# Nanobody variants against a YdhG-like protein

The target is a YdhG-like domain-containing protein from Chryseobacterium.

Target sequence: MNPIQEYFYRIDEPARSTLLFLRKKILESDPENITETLSFGLPFFKFKKKMLCYLYYSKKHKKHYISFYHGDRLDHPLLISEGRKKFKILLIDENEDLPVELILSLIMEVKKHIKF

Starting nanobody, numbered sequentially along the chain: QVQLVESGGGLVQAGGSLRLSCAASGLTFSHYIMAWFRRAPGKEREFVAAINLDDGRTYYADSVKGRFTISRDHAKNTVSLQMNSLRPEDTAVYYCAASDDPDFIVSAEPGGSSYWGQGTRVTVSA

Structure prediction before any mutation:
């Protein structure tokens, strides 16, 4: 099993299915330019080799989250910074509908701030 | 209040070894990722190695894999970086840092929830 698959399969349901679905949607949104890597044991997504976002678990909130790079340029009521300089996070509730359209719109906004 | 203090830097010849230590005080030695960064003259700060204090998993920059080993000592509240097969390009100020969130590793900059030491100088002569 590759390391990226291993990360997700260590997560219990229902969170595993939610995060696998999110992973699929992120990759499908731009299959030519978005790539995934495992960095620091975490799933990272990049746009043309530049950081977009990563997935992790918050022990403080007891929830998984997606963290967006250039979060200082993003403005949305559901995003929280908690002292992060370059990132903002969106908490994922495994027992509620995943806000896929919001997440993809935030990723699109991150792309606008990437410098090549 | 949280303090990170690096030690163990110095002058060493290429091919030699050094062991850096980072003593942590004022923080619970769990729920944190601790990492080493370095800054060479005229360059930006870059990631070197990290350890998750909860599960002991370690991560390395490609440039140091196989040569450097990060480890933890819960009893002493320290994280160490064993640096073997040193090269002149390893010359830098080495910083210890900690955060409960991995974003500091990606940004390589002090911020919000991250704690940083003052650095210890490593010089590797040809």

All structures and binding outcomes here are computed, and none has been measured.

## 1. Positions 52, 54 and 110

Serine in place of Asn52, arginine in place of Asp54 and tryptophan in place of Pro110 are together expected to weaken binding. In the starting nanobody, Asp54 of CDR2 forms a salt bridge with target Lys59, while Asn52 and Pro110 only graze the target. Arginine would face a like charge, a plausible cost, but the variant cannot be placed reliably and no edit can be singled out. The starting design remains the current lead.

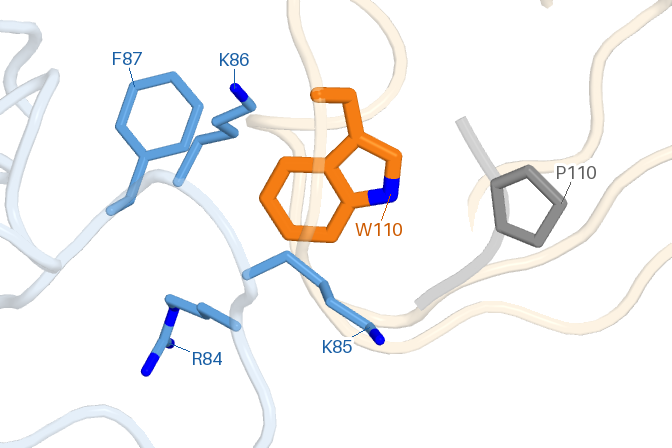
Tryptophan in place of Pro110, overlaid on the earlier pose near target Arg84 to Phe87, with the old side chain gray, the new one orange and target residues blue. The close-ups each come from a single predicted structure, whose polar contacts are dashed; only those that persist from model to model count as bonds in the text.

## 2. Positions 52, 54 and 113

The variant with glutamine in place of Asn52, serine in place of Asp54 and isoleucine in place of Ser113 is predicted to bind less tightly than the current lead. Ser113 of CDR3 lightly brushes target Glu82 and Gly83, a polar setting for isoleucine. The new binding geometry is uncertain, though losing the acid opposite target Lys59 is again a possible cause.

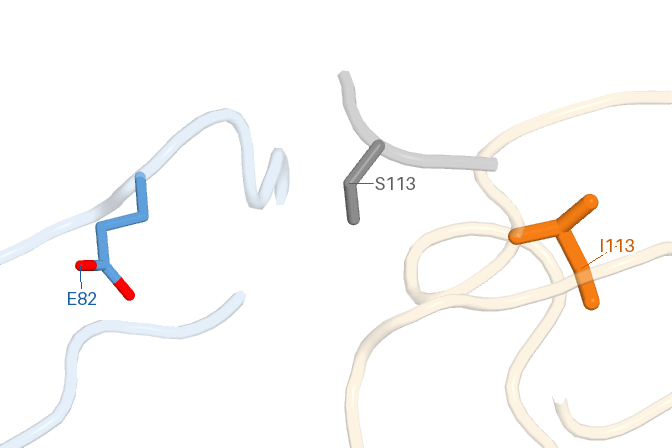
Isoleucine in place of Ser113, overlaid on the earlier pose beside target Glu82.

## 3. Positions 57, 108 and 110

With lysine in place of Arg57, glycine in place of Ala108 and arginine in place of Pro110, the nanobody is predicted to lose affinity. Arg57 lies near target Arg10, and lysine retains that like charge. Ala108 and Pro110 contribute little direct contact, so replacing them may instead loosen CDR3. No dependable pose is available to check this.

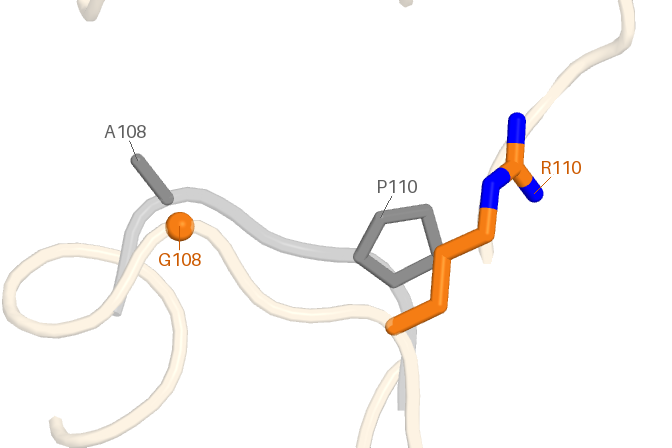
Arginine in place of Pro110 and glycine in place of Ala108, with no target residue near enough to draw.

## 4. Position 105

Relative to the current lead, leucine in place of Ile105 raises predicted affinity. Both side chains rest against Phe40 in a target loop. Leucine branches farther from the backbone and may fit the aromatic ring more comfortably, although the contacts alone do not explain the gain. This CDR3 edit is carried forward.

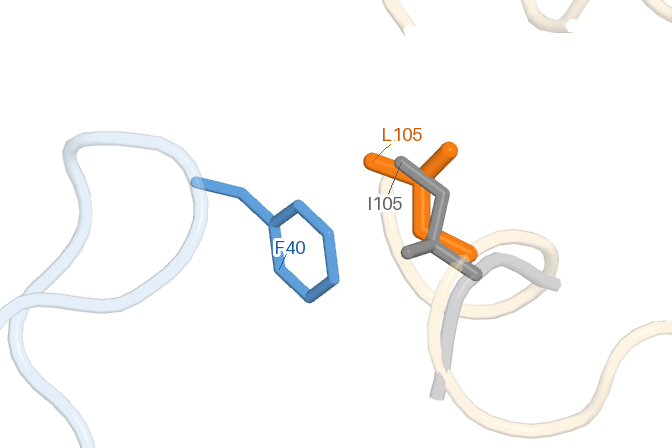
Leucine in place of Ile105, beside target Phe40.

## 5. Positions 59 and 103

There is reason to expect that phenylalanine in place of Tyr59, with asparagine in place of Asp103, makes binding weaker. Either ring at position 59 lies against target Phe40 and Gly41. In the current lead, Asp103 forms a hydrogen bond with target Tyr54 and a salt bridge with target Arg84. Neutral asparagine sits against target Tyr54 and Phe87 but makes neither bond. That seems the likelier cause, and new contacts elsewhere in CDR3 do not compensate.

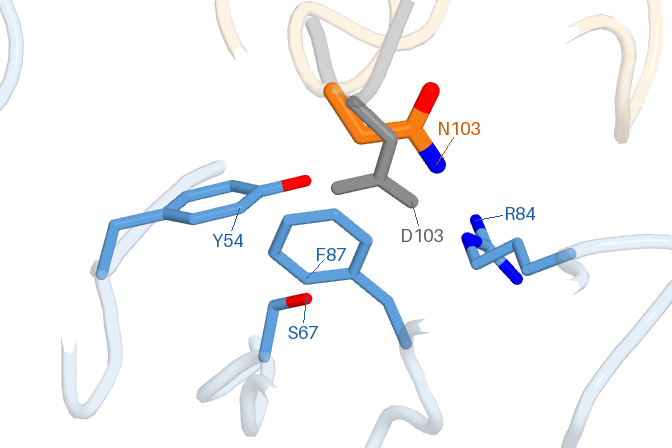
Asparagine in place of Asp103, among target Tyr54, Ser67, Arg84 and Phe87.

## 6. Position 105

With valine in place of Leu105, modeled binding weakens sharply. Leucine reaches target Phe40, whereas the valine variant has no reliable placement. Valine is shorter than both leucine and isoleucine, which suggests that this position needs reach as well as hydrophobicity.

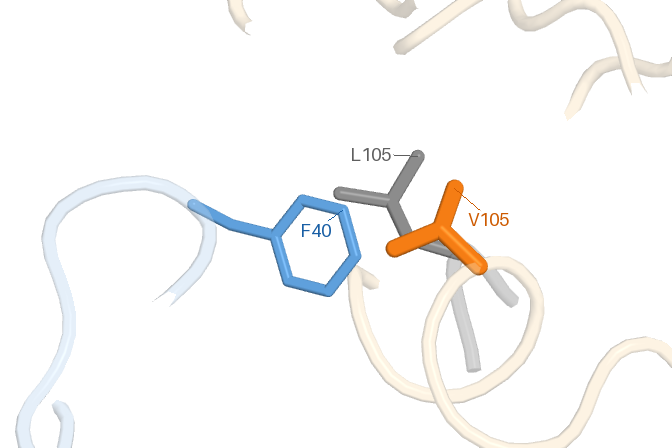
Valine in place of Leu105, with target Phe40.

## 7. Positions 59 and 102

Leucine in place of Tyr59 and tyrosine in place of Pro102 are together expected to weaken binding. Tyr102 keeps proline's contacts with Leu42, Tyr54 and Tyr56 on the target's strands, adding contact with Phe40 and a backbone hydrogen bond to Tyr54. However, Leu59 no longer meets target Gly41, and the nanobody's framework Phe47 loses target Phe40. Poorer coverage of that loop, or the loss of proline's rigidity, may outweigh the additions.

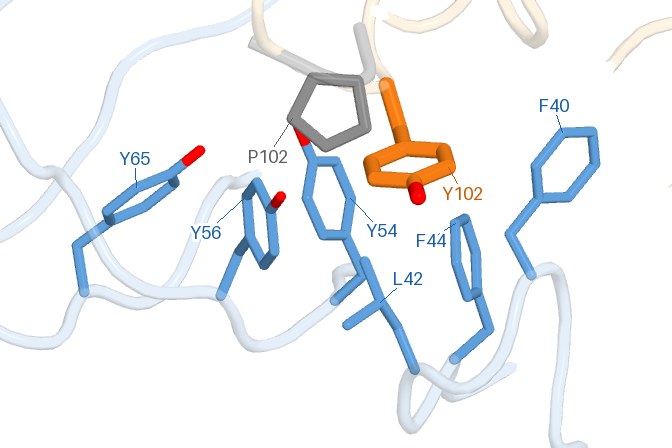
Tyrosine in place of Pro102, with target Phe40, Leu42, Tyr54 and Tyr56 among its neighbors.

## 8. Position 109

Taken alone, aspartate in place of Glu109 is predicted to give looser binding than the current lead. Glutamate has no stable partner, while aspartate touches target Lys85, and nanobody Val106 gains contact with target Met51. These added contacts do not explain the result.

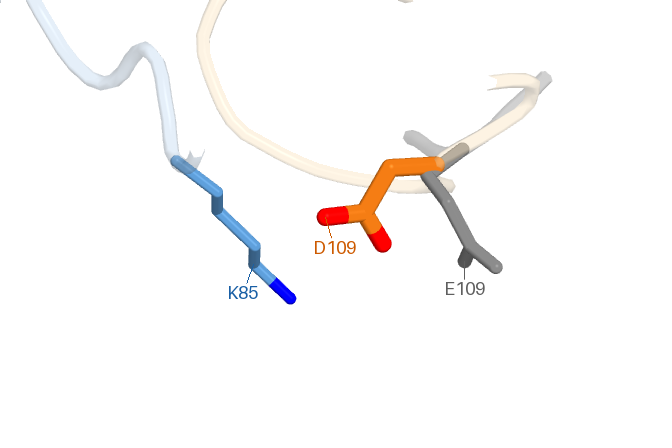
Aspartate in place of Glu109, beside target Lys85.

## 9. Positions 100 and 111

The variant with arginine in place of Asp100 and aspartate in place of Gly111 is predicted to gain a great deal of affinity. Gly111 only skims target Gly83, but Asp111 settles against target Arg84 and Lys85 and hydrogen-bonds to the Lys85 backbone. An acid plausibly suits this basic loop. Arg100 just reaches target Tyr56, where Asp100 has no lasting contact, and nanobody Asp101 gains a hydrogen bond to target Tyr65. The contacts point toward position 111, but neither edit is tested alone. Both join the current lead.

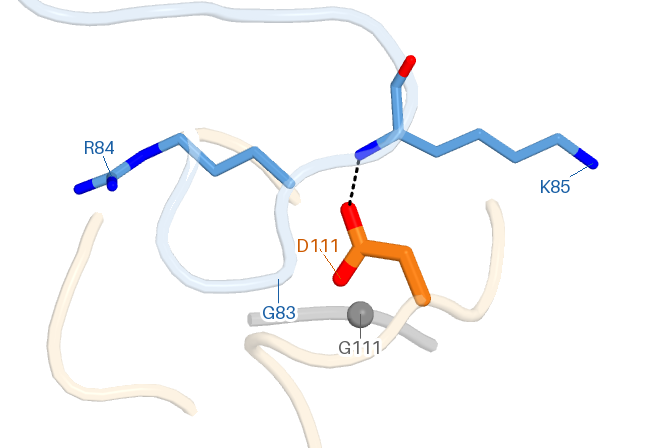
Aspartate in place of Gly111, beside target Gly83, Arg84 and Lys85.

## 10. Position 112

With the current lead as the baseline, aspartate in place of Gly112 keeps predicted affinity about level. The hydrogen bond to target Gly83 runs between backbones and survives the edit. Extra packing against that glycine from nanobody positions 112 and 113 brings no clear benefit, so Gly112 stays.

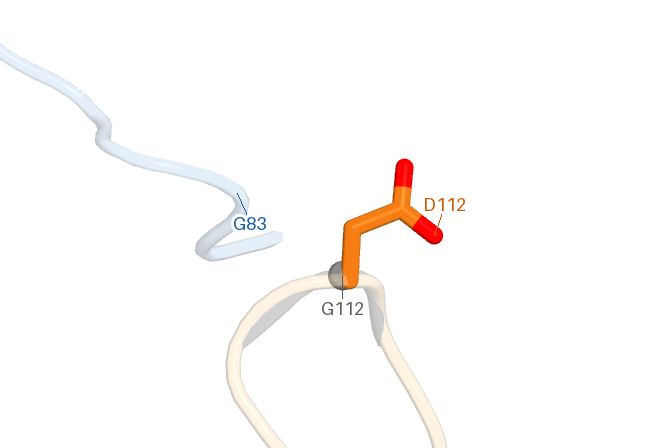
Aspartate in place of Gly112, next to target Gly83.

## 11. Positions 54, 59 and 110

There is reason to expect that glutamate in place of Asp54, leucine in place of Tyr59 and glutamine in place of Pro110 make binding much weaker. Glu54 preserves the salt bridge to target Lys59, but nanobody His31 loses its hydrogen bond to that lysine. Leu59 again gives up target Gly41, and position 110 still only grazes target Lys85. Several small disturbances may add up, though they hardly account for so large a drop.

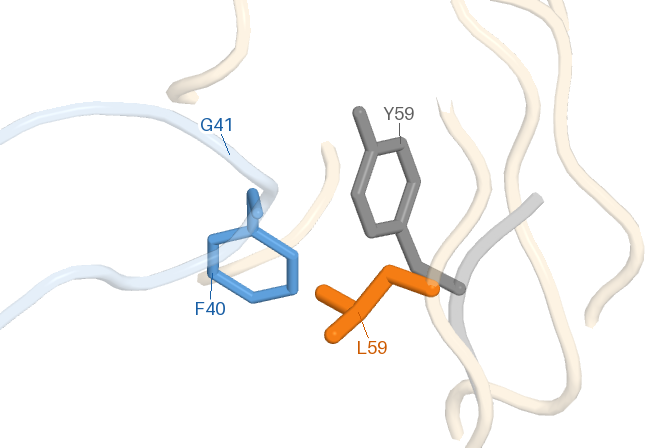
Leucine in place of Tyr59, with target Phe40 and Gly41.

## 12. Positions 31, 52 and 113

With aspartate in place of His31, phenylalanine in place of Asn52 and asparagine in place of Ser113, modeled binding strengthens. Where Asn52 scarcely reaches target Tyr56, Phe52 lies against both it and target Phe40, plausibly extending an aromatic cluster. Asn113 makes fuller contact with target Arg84, while Asp31 in CDR1 gives up histidine's hydrogen bond to target Lys59. Elsewhere, nanobody Asp103 gains a hydrogen bond to target Ser67, and nanobody Arg57 is no longer close to target Arg10. All three edits enter the current lead, with their separate effects unresolved.

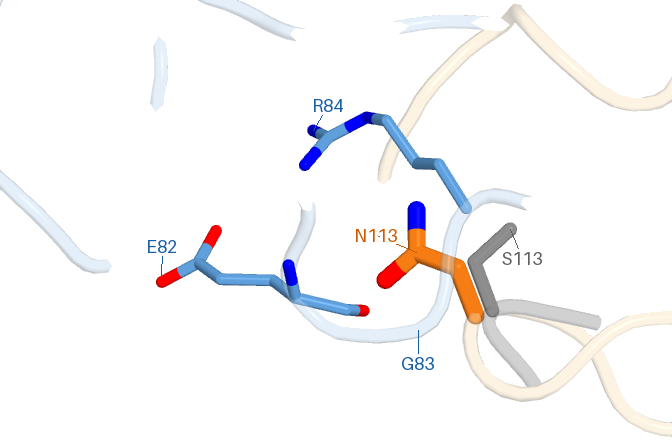
Asparagine in place of Ser113, near target Glu82, Gly83 and Arg84.

## 13. Positions 59 and 105

Phenylalanine in place of Tyr59 and aspartate in place of Leu105 are together expected to weaken binding. Phe59 retains target Phe40 and Gly41, but Asp105 loses leucine's hold on Phe40, probably because a short, charged side chain suits an aromatic face poorly. The nanobody shifts and finds some new packing, while its Asp54 loses the salt bridge to target Lys59, its Asp101 the hydrogen bond to target Tyr65, and its Pro102 the contact with target Tyr56.

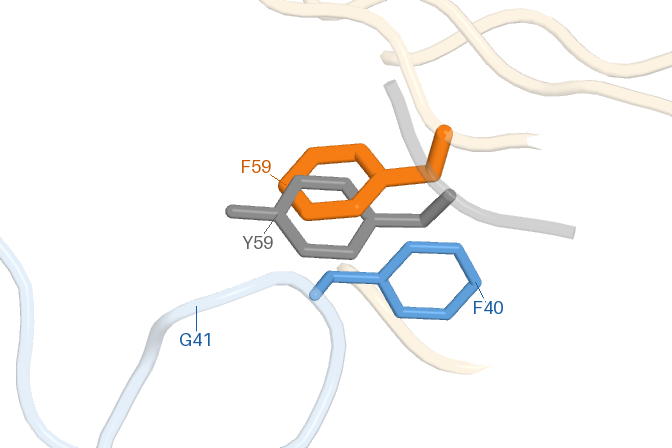
Phenylalanine in place of Tyr59, with target Phe40 and Gly41.

## 14. Positions 101, 105 and 113

The variant with alanine in place of Asp101, aspartate in place of Leu105 and phenylalanine in place of Asn113 is predicted to lose a great deal of affinity. Alanine cannot reproduce Asp101's salt bridge to target Arg84 or its hydrogen bond to target Tyr65. The other edits remove a hydrophobic partner of target Phe40 and add bulk near target Arg84. Any of these could contribute, and no trustworthy pose distinguishes them.

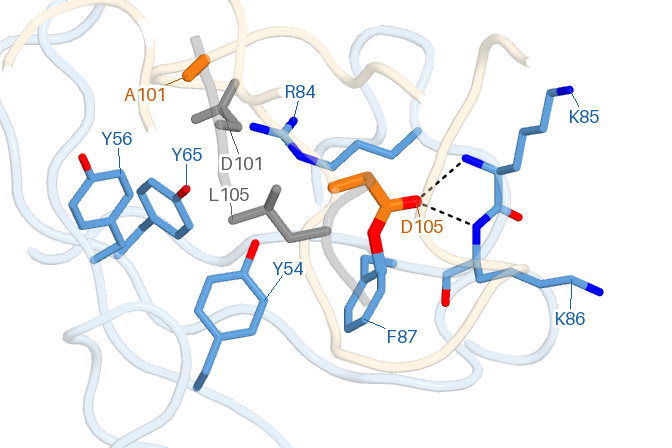
Alanine in place of Asp101 and aspartate in place of Leu105, with target residues including Tyr54, Tyr65, Arg84 and Phe87.

## 15. Position 113

Against the current lead, serine in place of Asn113 leaves predicted affinity about the same. Serine still meets target Arg84 and adds a backbone hydrogen bond with target Gly83, while nanobody Asp103 loses its bond to target Ser67. This reversal suggests that the gain in variant 12 comes mainly from position 31, position 52 or both. Asn113 is retained.

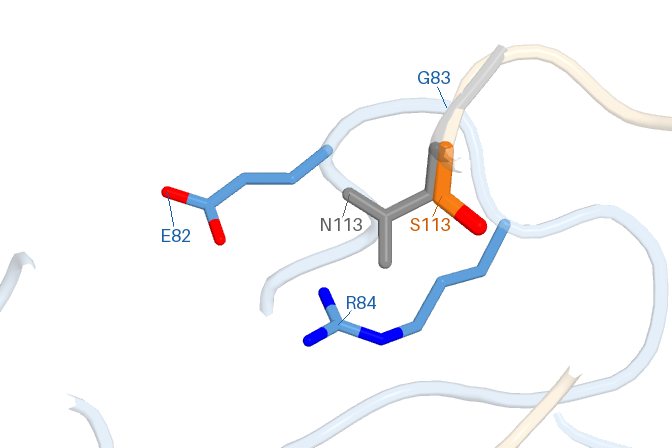
Serine in place of Asn113, near target Glu82, Gly83 and Arg84.

## What the predictions favor

Variant 12 is the best overall, with far stronger predicted binding than the start. It differs by Asp31, Phe52, Arg100, Leu105, Asp111 and Asn113.

Final sequence: QVQLVESGGGLVQAGGSLRLSCAASGLTFSDYIMAWFRRAPGKEREFVAAIFLDDGRTYYADSVKGRFTISRDHAKNTVSLQMNSLRPEDTAVYYCAASRDPDFLVSAEPDGNSYWGQGTRVTVSA

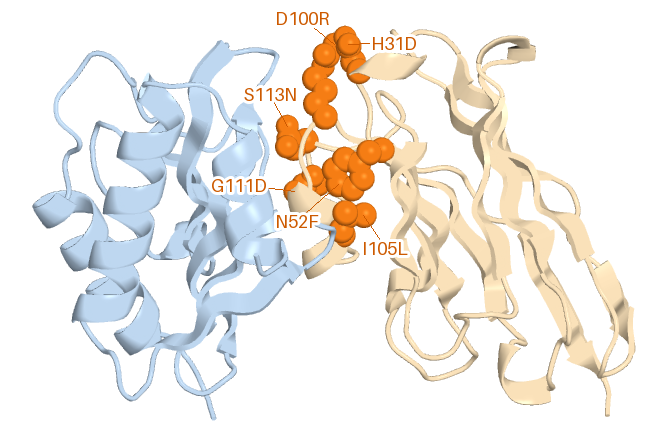
The final complex, with the target pale blue, the nanobody pale orange and side chains that differ from the start as orange spheres.

The predictions favor surrounding target Phe40 with aromatic and hydrophobic side chains, here nanobody Phe47, Phe52, Tyr59 and Leu105. Leucine fares best of the residues tried at 105. On the target's strands, nanobody Pro102 covers Leu42, Tyr54 and Tyr56, while nanobody Val106 covers Phe44 and Phe87.

They also favor acids facing the target's basic residues: nanobody Asp54 at Lys59, Asp101 and Asp103 at Arg84, and Asp111 along Arg84 and Lys85. Nanobody positions 112 and 113 are more tolerant, accepting glycine or aspartate and asparagine or serine, respectively.

Single edits argue against valine at 105 and aspartate at 109. Combined edits suggest, less directly, avoiding a charge at 105, leucine at 59, replacement of Pro102 or Pro110, and removal of the acids at 54, 101 or 103. Added contacts alone do not ensure better predicted binding.